# Editing a minibinder against the thioesterase YigI

A tryptophan stands out on one helix of the medium/long-chain acyl-CoA thioesterase YigI from Alphaproteobacteria. Its broad indole ring belongs to a site that also includes aromatic strand residues and loops of mixed charged and nonpolar character.

The target sequence was: MSESEENPVTWKEMKIGGFVDHIGPLLAKRNNPGSGSDWRYGLKCKLHHANPLGIIHGGVITSLIDHAIALVAWEAADRQPVVTVQVDTKFLAAAKIGDLVEVQASLVHLTRSIIFLDAEVTVGGNPIANASAVMKVVGKKGEISNAG

The starting minibinder, 93 residues long, was: GLILELVVPEEETGYEITLRFRVPDPGDEEAISRVRALFFSLKVDFNFIFVDGLPPAEIRRRLRRLARAFRRAARALAREFGLTFRLRLRRRR

The two are predicted to dock like this:
Amino acid sequence: MSESEENPVTWKEMKIGGFVDHIGPLLAKRNNPGSGSDWRYGLKCKLHHANPLGIIHGGVITSLIDHAIALVAWEAADRQPVVTVQVDTKFLAAAKIGDLVEVQASLVHLTRSIIFLDAEVTVGGNPIANASAVMKVVGKKGEISNAG
Amino acid sequence: GLILELVVPEEETGYEITLRFRVPDPGDEEAISRVRALFFSLKVDFNFIFVDGLPPAEIRRRLRRLARAFRRAARALAREFGLTFRLRLRRRR
Repeated sequence: MSESEENPVTWKEMKIGGFVDHIGPLLAKRNNPGSGSDWRYGLKCKLHHANPLGIIHGGVITSLIDHAIALVAWEAADRQPVVTVQVDTKFLAAAKIGDLVEVQASLVHLTRSIIFLDAEVTVGGNPIANASAVMKVVGKKGEISNAG
Repeated sequence: GLILELVVPEEETGYEITLRFRVPDPGDEEAISRVRALFFSLKVDFNFIFVDGLPPAEIRRRLRRLARAFRRAARALAREFGLTFRLRLRRRR
């Protein structure tokens, strides 16, 4: 085994189950080895992600964005269940079959039950989309409402 | 009662984690929802251990820590809703 094969900068498949795997597989890579929970996510675009002209559906891109945002929000919420409230996506360029689409989501602001995030989407370092999102923490708010 | 079970295998290493709950009242929608949320958490954490490119000893250490953390979380959830559970970490050959 060479040292490069153990380098965490390589893309690995994550099997989350359900819709994620059905679109998938979701790819993940740590931005900096051993530096914490700073992750990038990706999708290798295939024929079934595209229209007949080989252009990747915006719904595939928005699904990948939602997956990445949800994982970052979930971590930020101490692993409590989160749900998507809003994802506003701007499509800047097309992705094609064969492209590796990469998403970087980042925390903007965290309140008790609301999480604000941004996401940047690239192919080969070139921007193809970006998004802003609002996520909501589910579990504890319900208990507070019932008590109150 | 209702049985809810998560099995998460990892094919390259042969590790597998299983978490099973028995929900006495199949109509307890809140308990079911909370169990499914815990399942999602476990699935994500298990997968993240394997995407880091860690050496086998570190993977084993993190899996043991993960199993302890999720047993604690499952015990708390079981106590809150009157459930029973079992968590198993094993390596398939």

All structures and outcomes here were computed, so every verdict on binding reflects a calculation rather than an experiment. Each mutant was compared with the best design so far, called the parent sequence.

## N47→Q

The modelled interface improved with N47→Q, in the binder's first helix. The starting design had no reliable placement on YigI, whereas Q47 rested against target M14 and K15 and hydrogen-bonded to the K15 backbone. The extra methylene probably helped the amide reach this loop. The edit was kept.

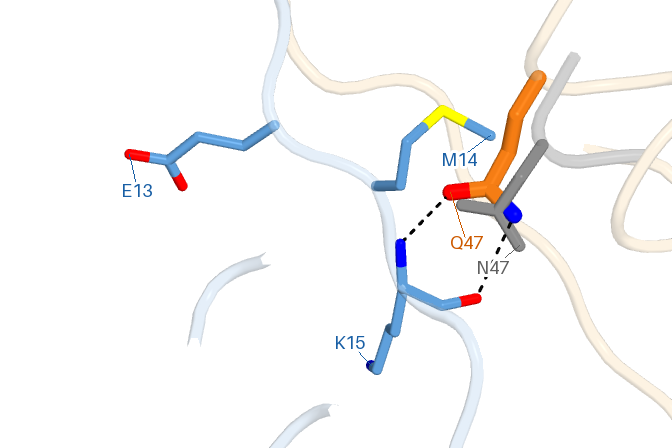
N47→Q beside target E13, M14 and K15, with the old side chain in gray, the new one in orange and target residues in blue. In every panel, a dashed line is a polar contact in that particular model; some don't hold up in repeat predictions, and the text doesn't count them.

## F40→Q and F48→A

Together, F40→Q and F48→A in the first helix were predicted to be tolerated, ranking about level with the parent sequence. Binder F40 had touched target I16, L71 and W74, while Q40 retained only W74. Binder F48 had touched target M14, W39 and Y41, while A48 retained only W39. The binder also shifted, drawing its Q47 off target K15 and bringing its D52 against target P33, which may have offset some losses. Neither edit was kept.

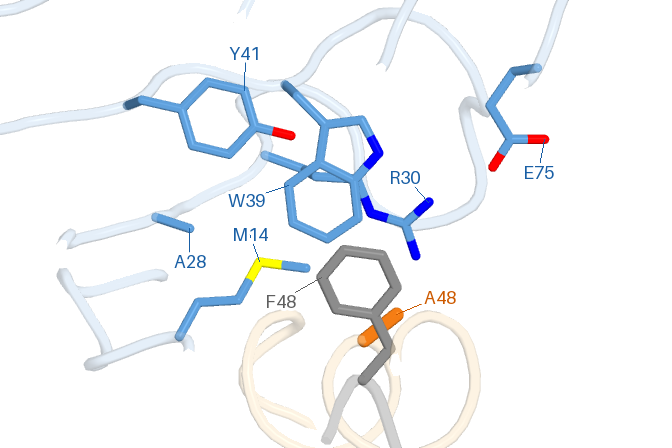
F48→A among target M14, A28, R30, W39, Y41 and E75.

## F40→V and V44→R

The mutant with F40→V and V44→R ranked far worse and was discarded. Both helix positions had leaned on target W74, with F40 also reaching target I16 and L71, but now the binder could not be placed reliably. Shrinking one nonpolar side chain and charging its neighbor plausibly disrupted this patch, although the effects could not be separated.

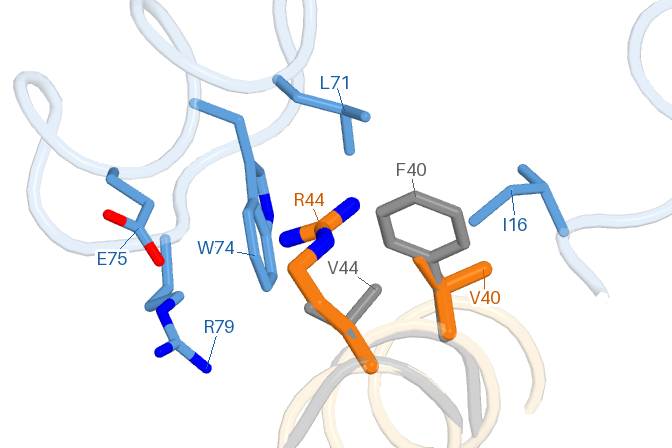
F40→V and V44→R, overlaid on the earlier pose, near target I16, L71 and W74.

## Q47→F and F48→R

The helix edits Q47→F and F48→R were jointly superior by the score. Binder F47 gave up glutamine's hydrogen bond but lay across target K12, E13, M14 and A28. Binder R48 lost the old ring's contacts with target M14 and Y41, stayed against W39 and formed a salt bridge with E75, despite the nearby positive charge of R79. Binder V44 also gained target M14.

Arginine may have suited this spot because it can both lie against an aromatic ring and pair with a carboxylate. Both edits entered the parent sequence.

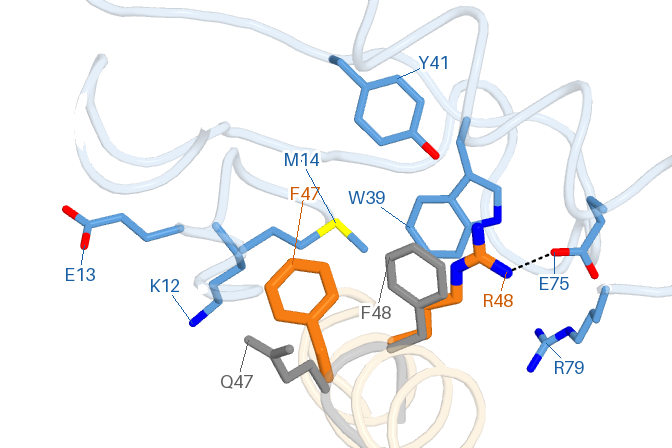
Q47→F and F48→R with target K12, E13, M14, W39, Y41, E75 and R79.

## D45→Q

With D45→Q, the modelled interface deteriorated. This helix aspartate had formed a salt bridge with target R79. Glutamine still touched the arginine and hydrogen-bonded to it, suggesting that the negative charge was what had been missed. D45 was retained.

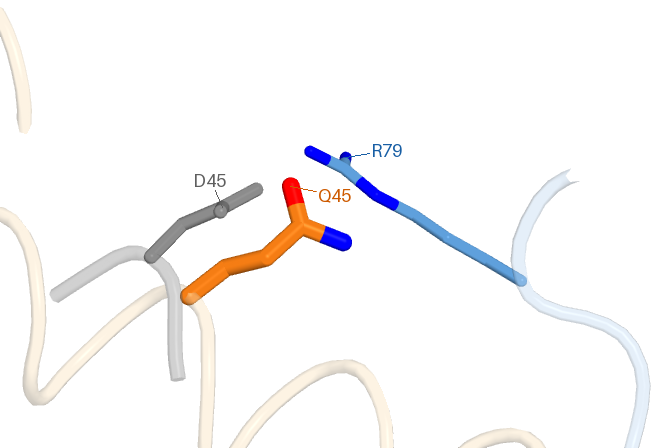
D45→Q beside target R79.

## F40→M, K43→A, V44→W and F47→M

Combining F40→M, K43→A, V44→W and F47→M along the first helix was predicted to be severely damaging. Binder M40 kept only target W74, M47 kept only target M14, and A43 merely grazed target I16, where lysine had packed. Binder W44 added contact with target Y41 and a hydrogen bond to E75, apparently too little to repay the packing lost around it. No single edit could be blamed, and all were dropped.

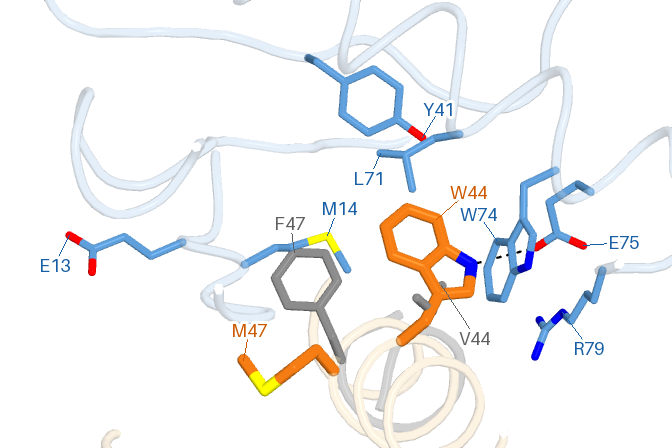
V44→W and F47→M near target E13, M14, Y41, W74 and E75.

## L6→R, S41→A, K43→A and F70→Y

The mutant carrying L6→R, S41→A, K43→A and F70→Y ranked better. On the binder's first strand, L6 had made no lasting target contact, but R6 lay against target I16 and hydrogen-bonded to the backbone of K15 and I16. Binder A41 packed against target W74, replacing the backbone hydrogen bond between S41 and target R79.

Binder A43 preserved the contact with target I16, and Y70, in the second helix, newly brushed target R79. Binder V51 lost target K12. Arginine's long reach offered a plausible explanation for the gain, but no edit was isolated, and all four were carried forward.

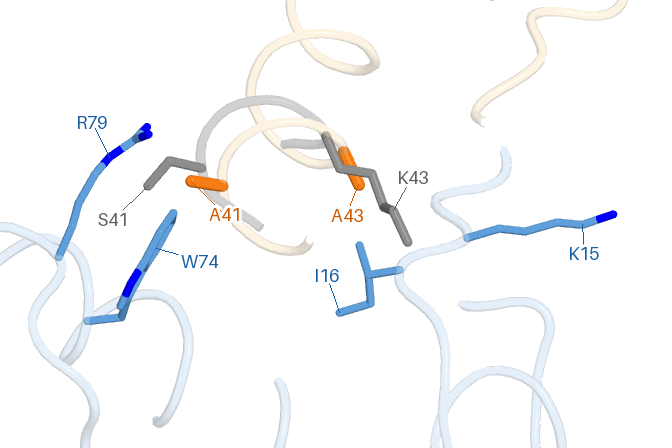
S41→A and K43→A with target K15, I16, W74 and R79.

## R6→F and F40→S

Pairing R6→F with F40→S gave a mutant far inferior by the score, and it was set aside. No dependable binding arrangement emerged. A phenyl ring could not supply arginine's hydrogen bonds to the target loop, and serine was presumably too small to span target I16, L71 and W74. Either loss, or both, could have been responsible.

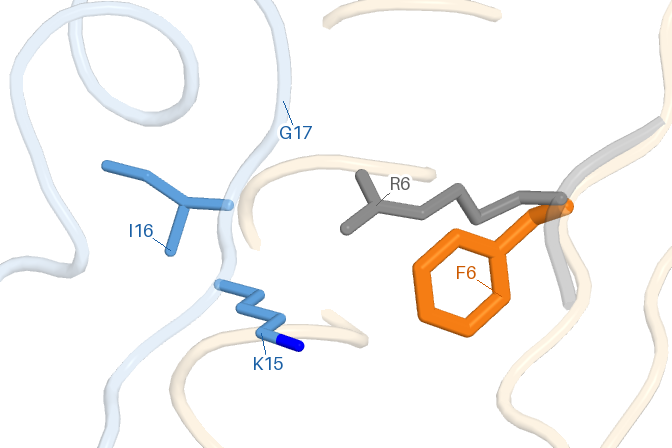
R6→F, overlaid on the earlier pose, beside target K15, I16 and G17.

## V8→L

V8→L, in the first strand, was predicted to be advantageous. Valine had no persistent target contact and leucine only skimmed target K15, so the benefit was probably indirect. Binder R48 gained a hydrogen bond to target Y41, V51 regained target K12, and F47 exchanged target K12, E13 and A28 for K15. This mutant became the parent sequence.

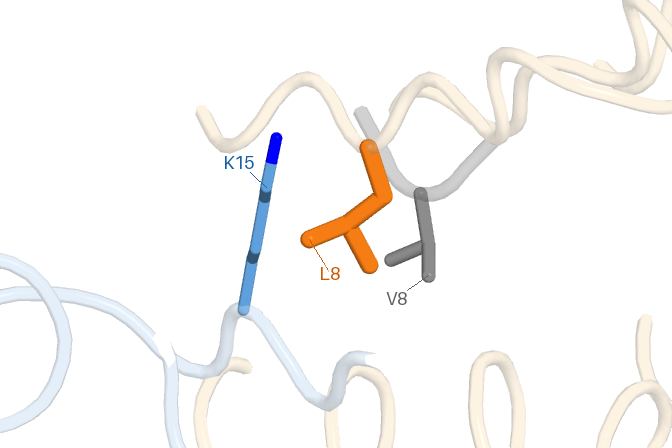
V8→L beside target K15.

## A41→E

The helix edit A41→E left the ranking essentially unchanged. Glutamate preserved alanine's contact with target W74 and added packing and a salt bridge with R79. The cost of stripping water from the carboxylate may have cancelled that gain. A41 stayed.

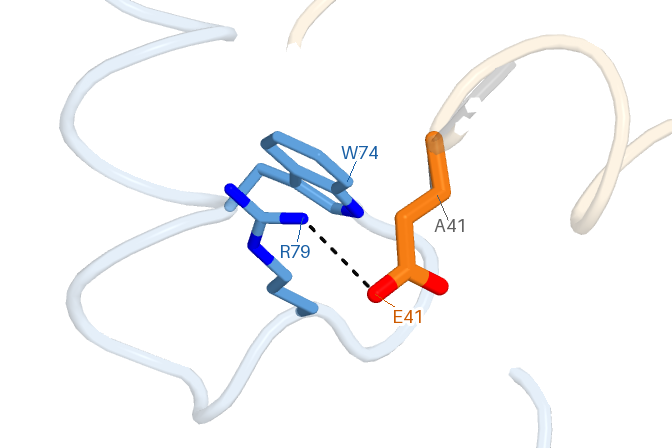
A41→E with target W74 and R79.

## A41→S and D45→Q

The modelled interface deteriorated sharply with A41→S and D45→Q. Binder A41 had touched target W74 and D45 had paired with target R79, but the mutant had no trustworthy placement. The earlier D45→Q mutant had also contained S41 and still docked, so these contacts did not fully explain the size of the drop. Neither edit was kept.

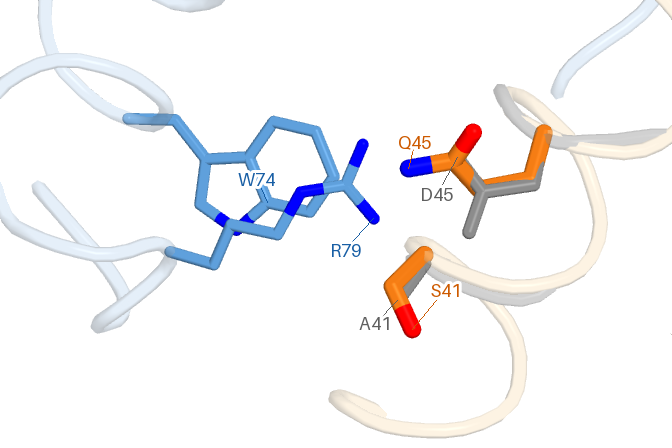
A41→S and D45→Q, overlaid on the earlier pose, near target W74 and R79.

## F40→W and P55→A

The mutant with F40→W and P55→A ranked worse and was rejected. Binder W40 met target I16, L71 and W74 just as phenylalanine had, and loop position 55 had no stable target contact in either form. The contacts therefore left the result unexplained, though an awkward fit of the larger ring or a looser loop was possible.

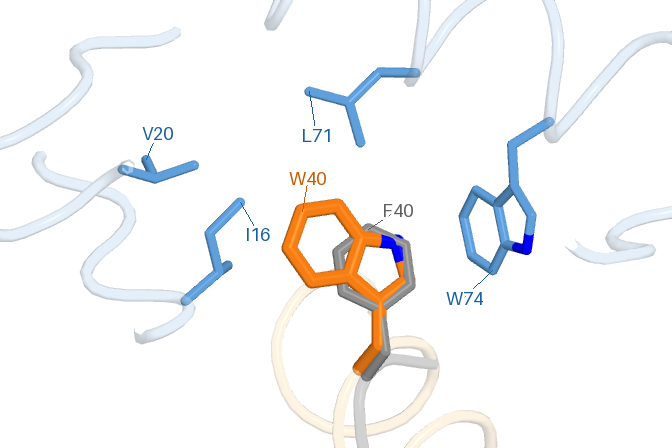
F40→W among target I16, V20, L71 and W74.

## D52→Y

The loop edit D52→Y was predicted to be damaging. Tyrosine lay against target R30 and W39 but surrendered aspartate's salt bridge with R30. Charge pairing appeared more valuable here than aromatic surface, and D52 remained.

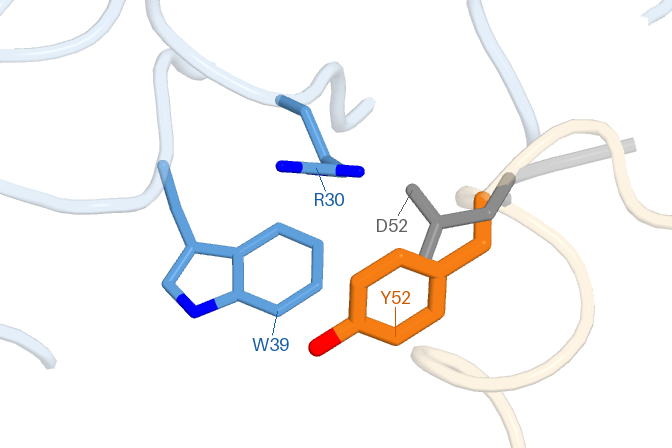
D52→Y beside target R30 and W39.

## E12→R

E12→R, in a binder loop, was inferior by the score. Glutamate had formed a salt bridge with target K12, whereas arginine placed a positive charge beside that lysine. The switch from attraction to repulsion probably outweighed new packing between binder D52 and target R30. The edit was dropped.

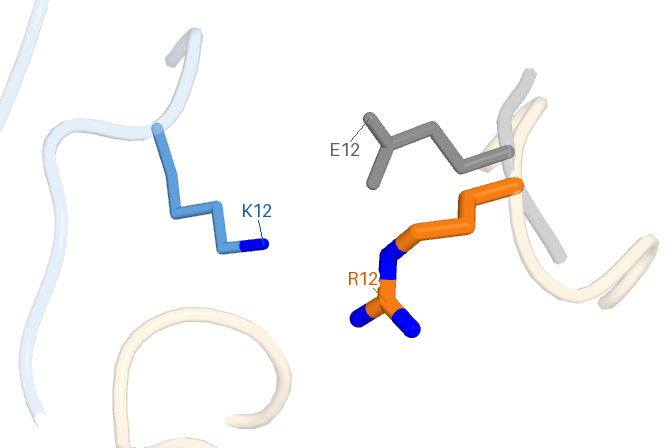
Binder E12→R beside target K12.

## F46→Q and G53→D

With F46→Q in the first helix and G53→D in a loop, the mutant ranked worse. Neither original residue had consistently touched the target, nor did Q46, but D53 formed a salt bridge with target K12. Binder F47 moved from target K15 back to K12, E13 and A28, while R48 lost its hydrogen bond to target Y41 and V51 lost target K29. Either edit might have disturbed the binder's own shape, and neither was kept.

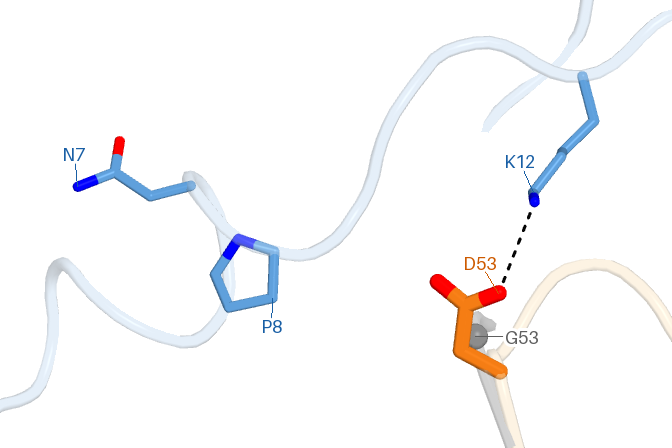
G53→D near target N7, P8 and K12.

## D52→P

D52→P caused the modelled interface to deteriorate and was not adopted. Proline lost the salt bridge with target R30 and only grazed target N7. It may also have constrained the loop, but the shared outcome with tyrosine pointed to the missing charge.

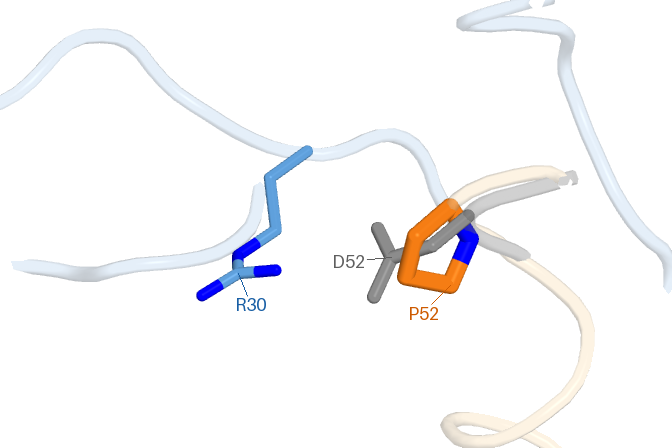
D52→P beside target R30.

## The final design and what YigI favors

The best design overall was the V8→L mutant, which ranked far better than the start and had a confidently predicted interface. Its net edits were L6→R, V8→L, S41→A, K43→A, N47→F, F48→R and F70→Y.

Its sequence was: GLILERVLPEEETGYEITLRFRVPDPGDEEAISRVRALFFALAVDFFRIFVDGLPPAEIRRRLRRLARAYRRAARALAREFGLTFRLRLRRRR

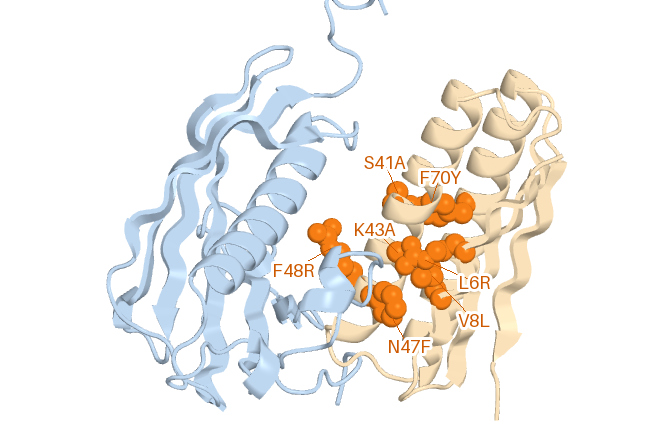
The final complex, with the target in pale blue, the binder in pale orange and side chains that differ from the start as orange spheres.

The predictions favored a binder helix with a nonpolar face. F40 spanned target I16, L71 and W74, the small A41 and A43 met target W74 and I16 respectively, V44 bridged target M14 and W74, and F47 covered target M14 and K15. Farther along, V51 touched target K12, K29 and W39.

Around that face, they favored matched polar partners: binder R6 at the target I16 backbone, binder R48 at target W39, Y41 and E75, and the acidic binder residues E12, D45 and D52 opposite target K12, R79 and R30 respectively.

The clearest changes to avoid were replacements of those three acids, since every one tried ranked worse. The predictions also leaned toward keeping F40, although it was never edited alone and one mutant lacking it was tolerated. Mutants with extra salt bridges from positions 41 or 53 brought no predicted gain.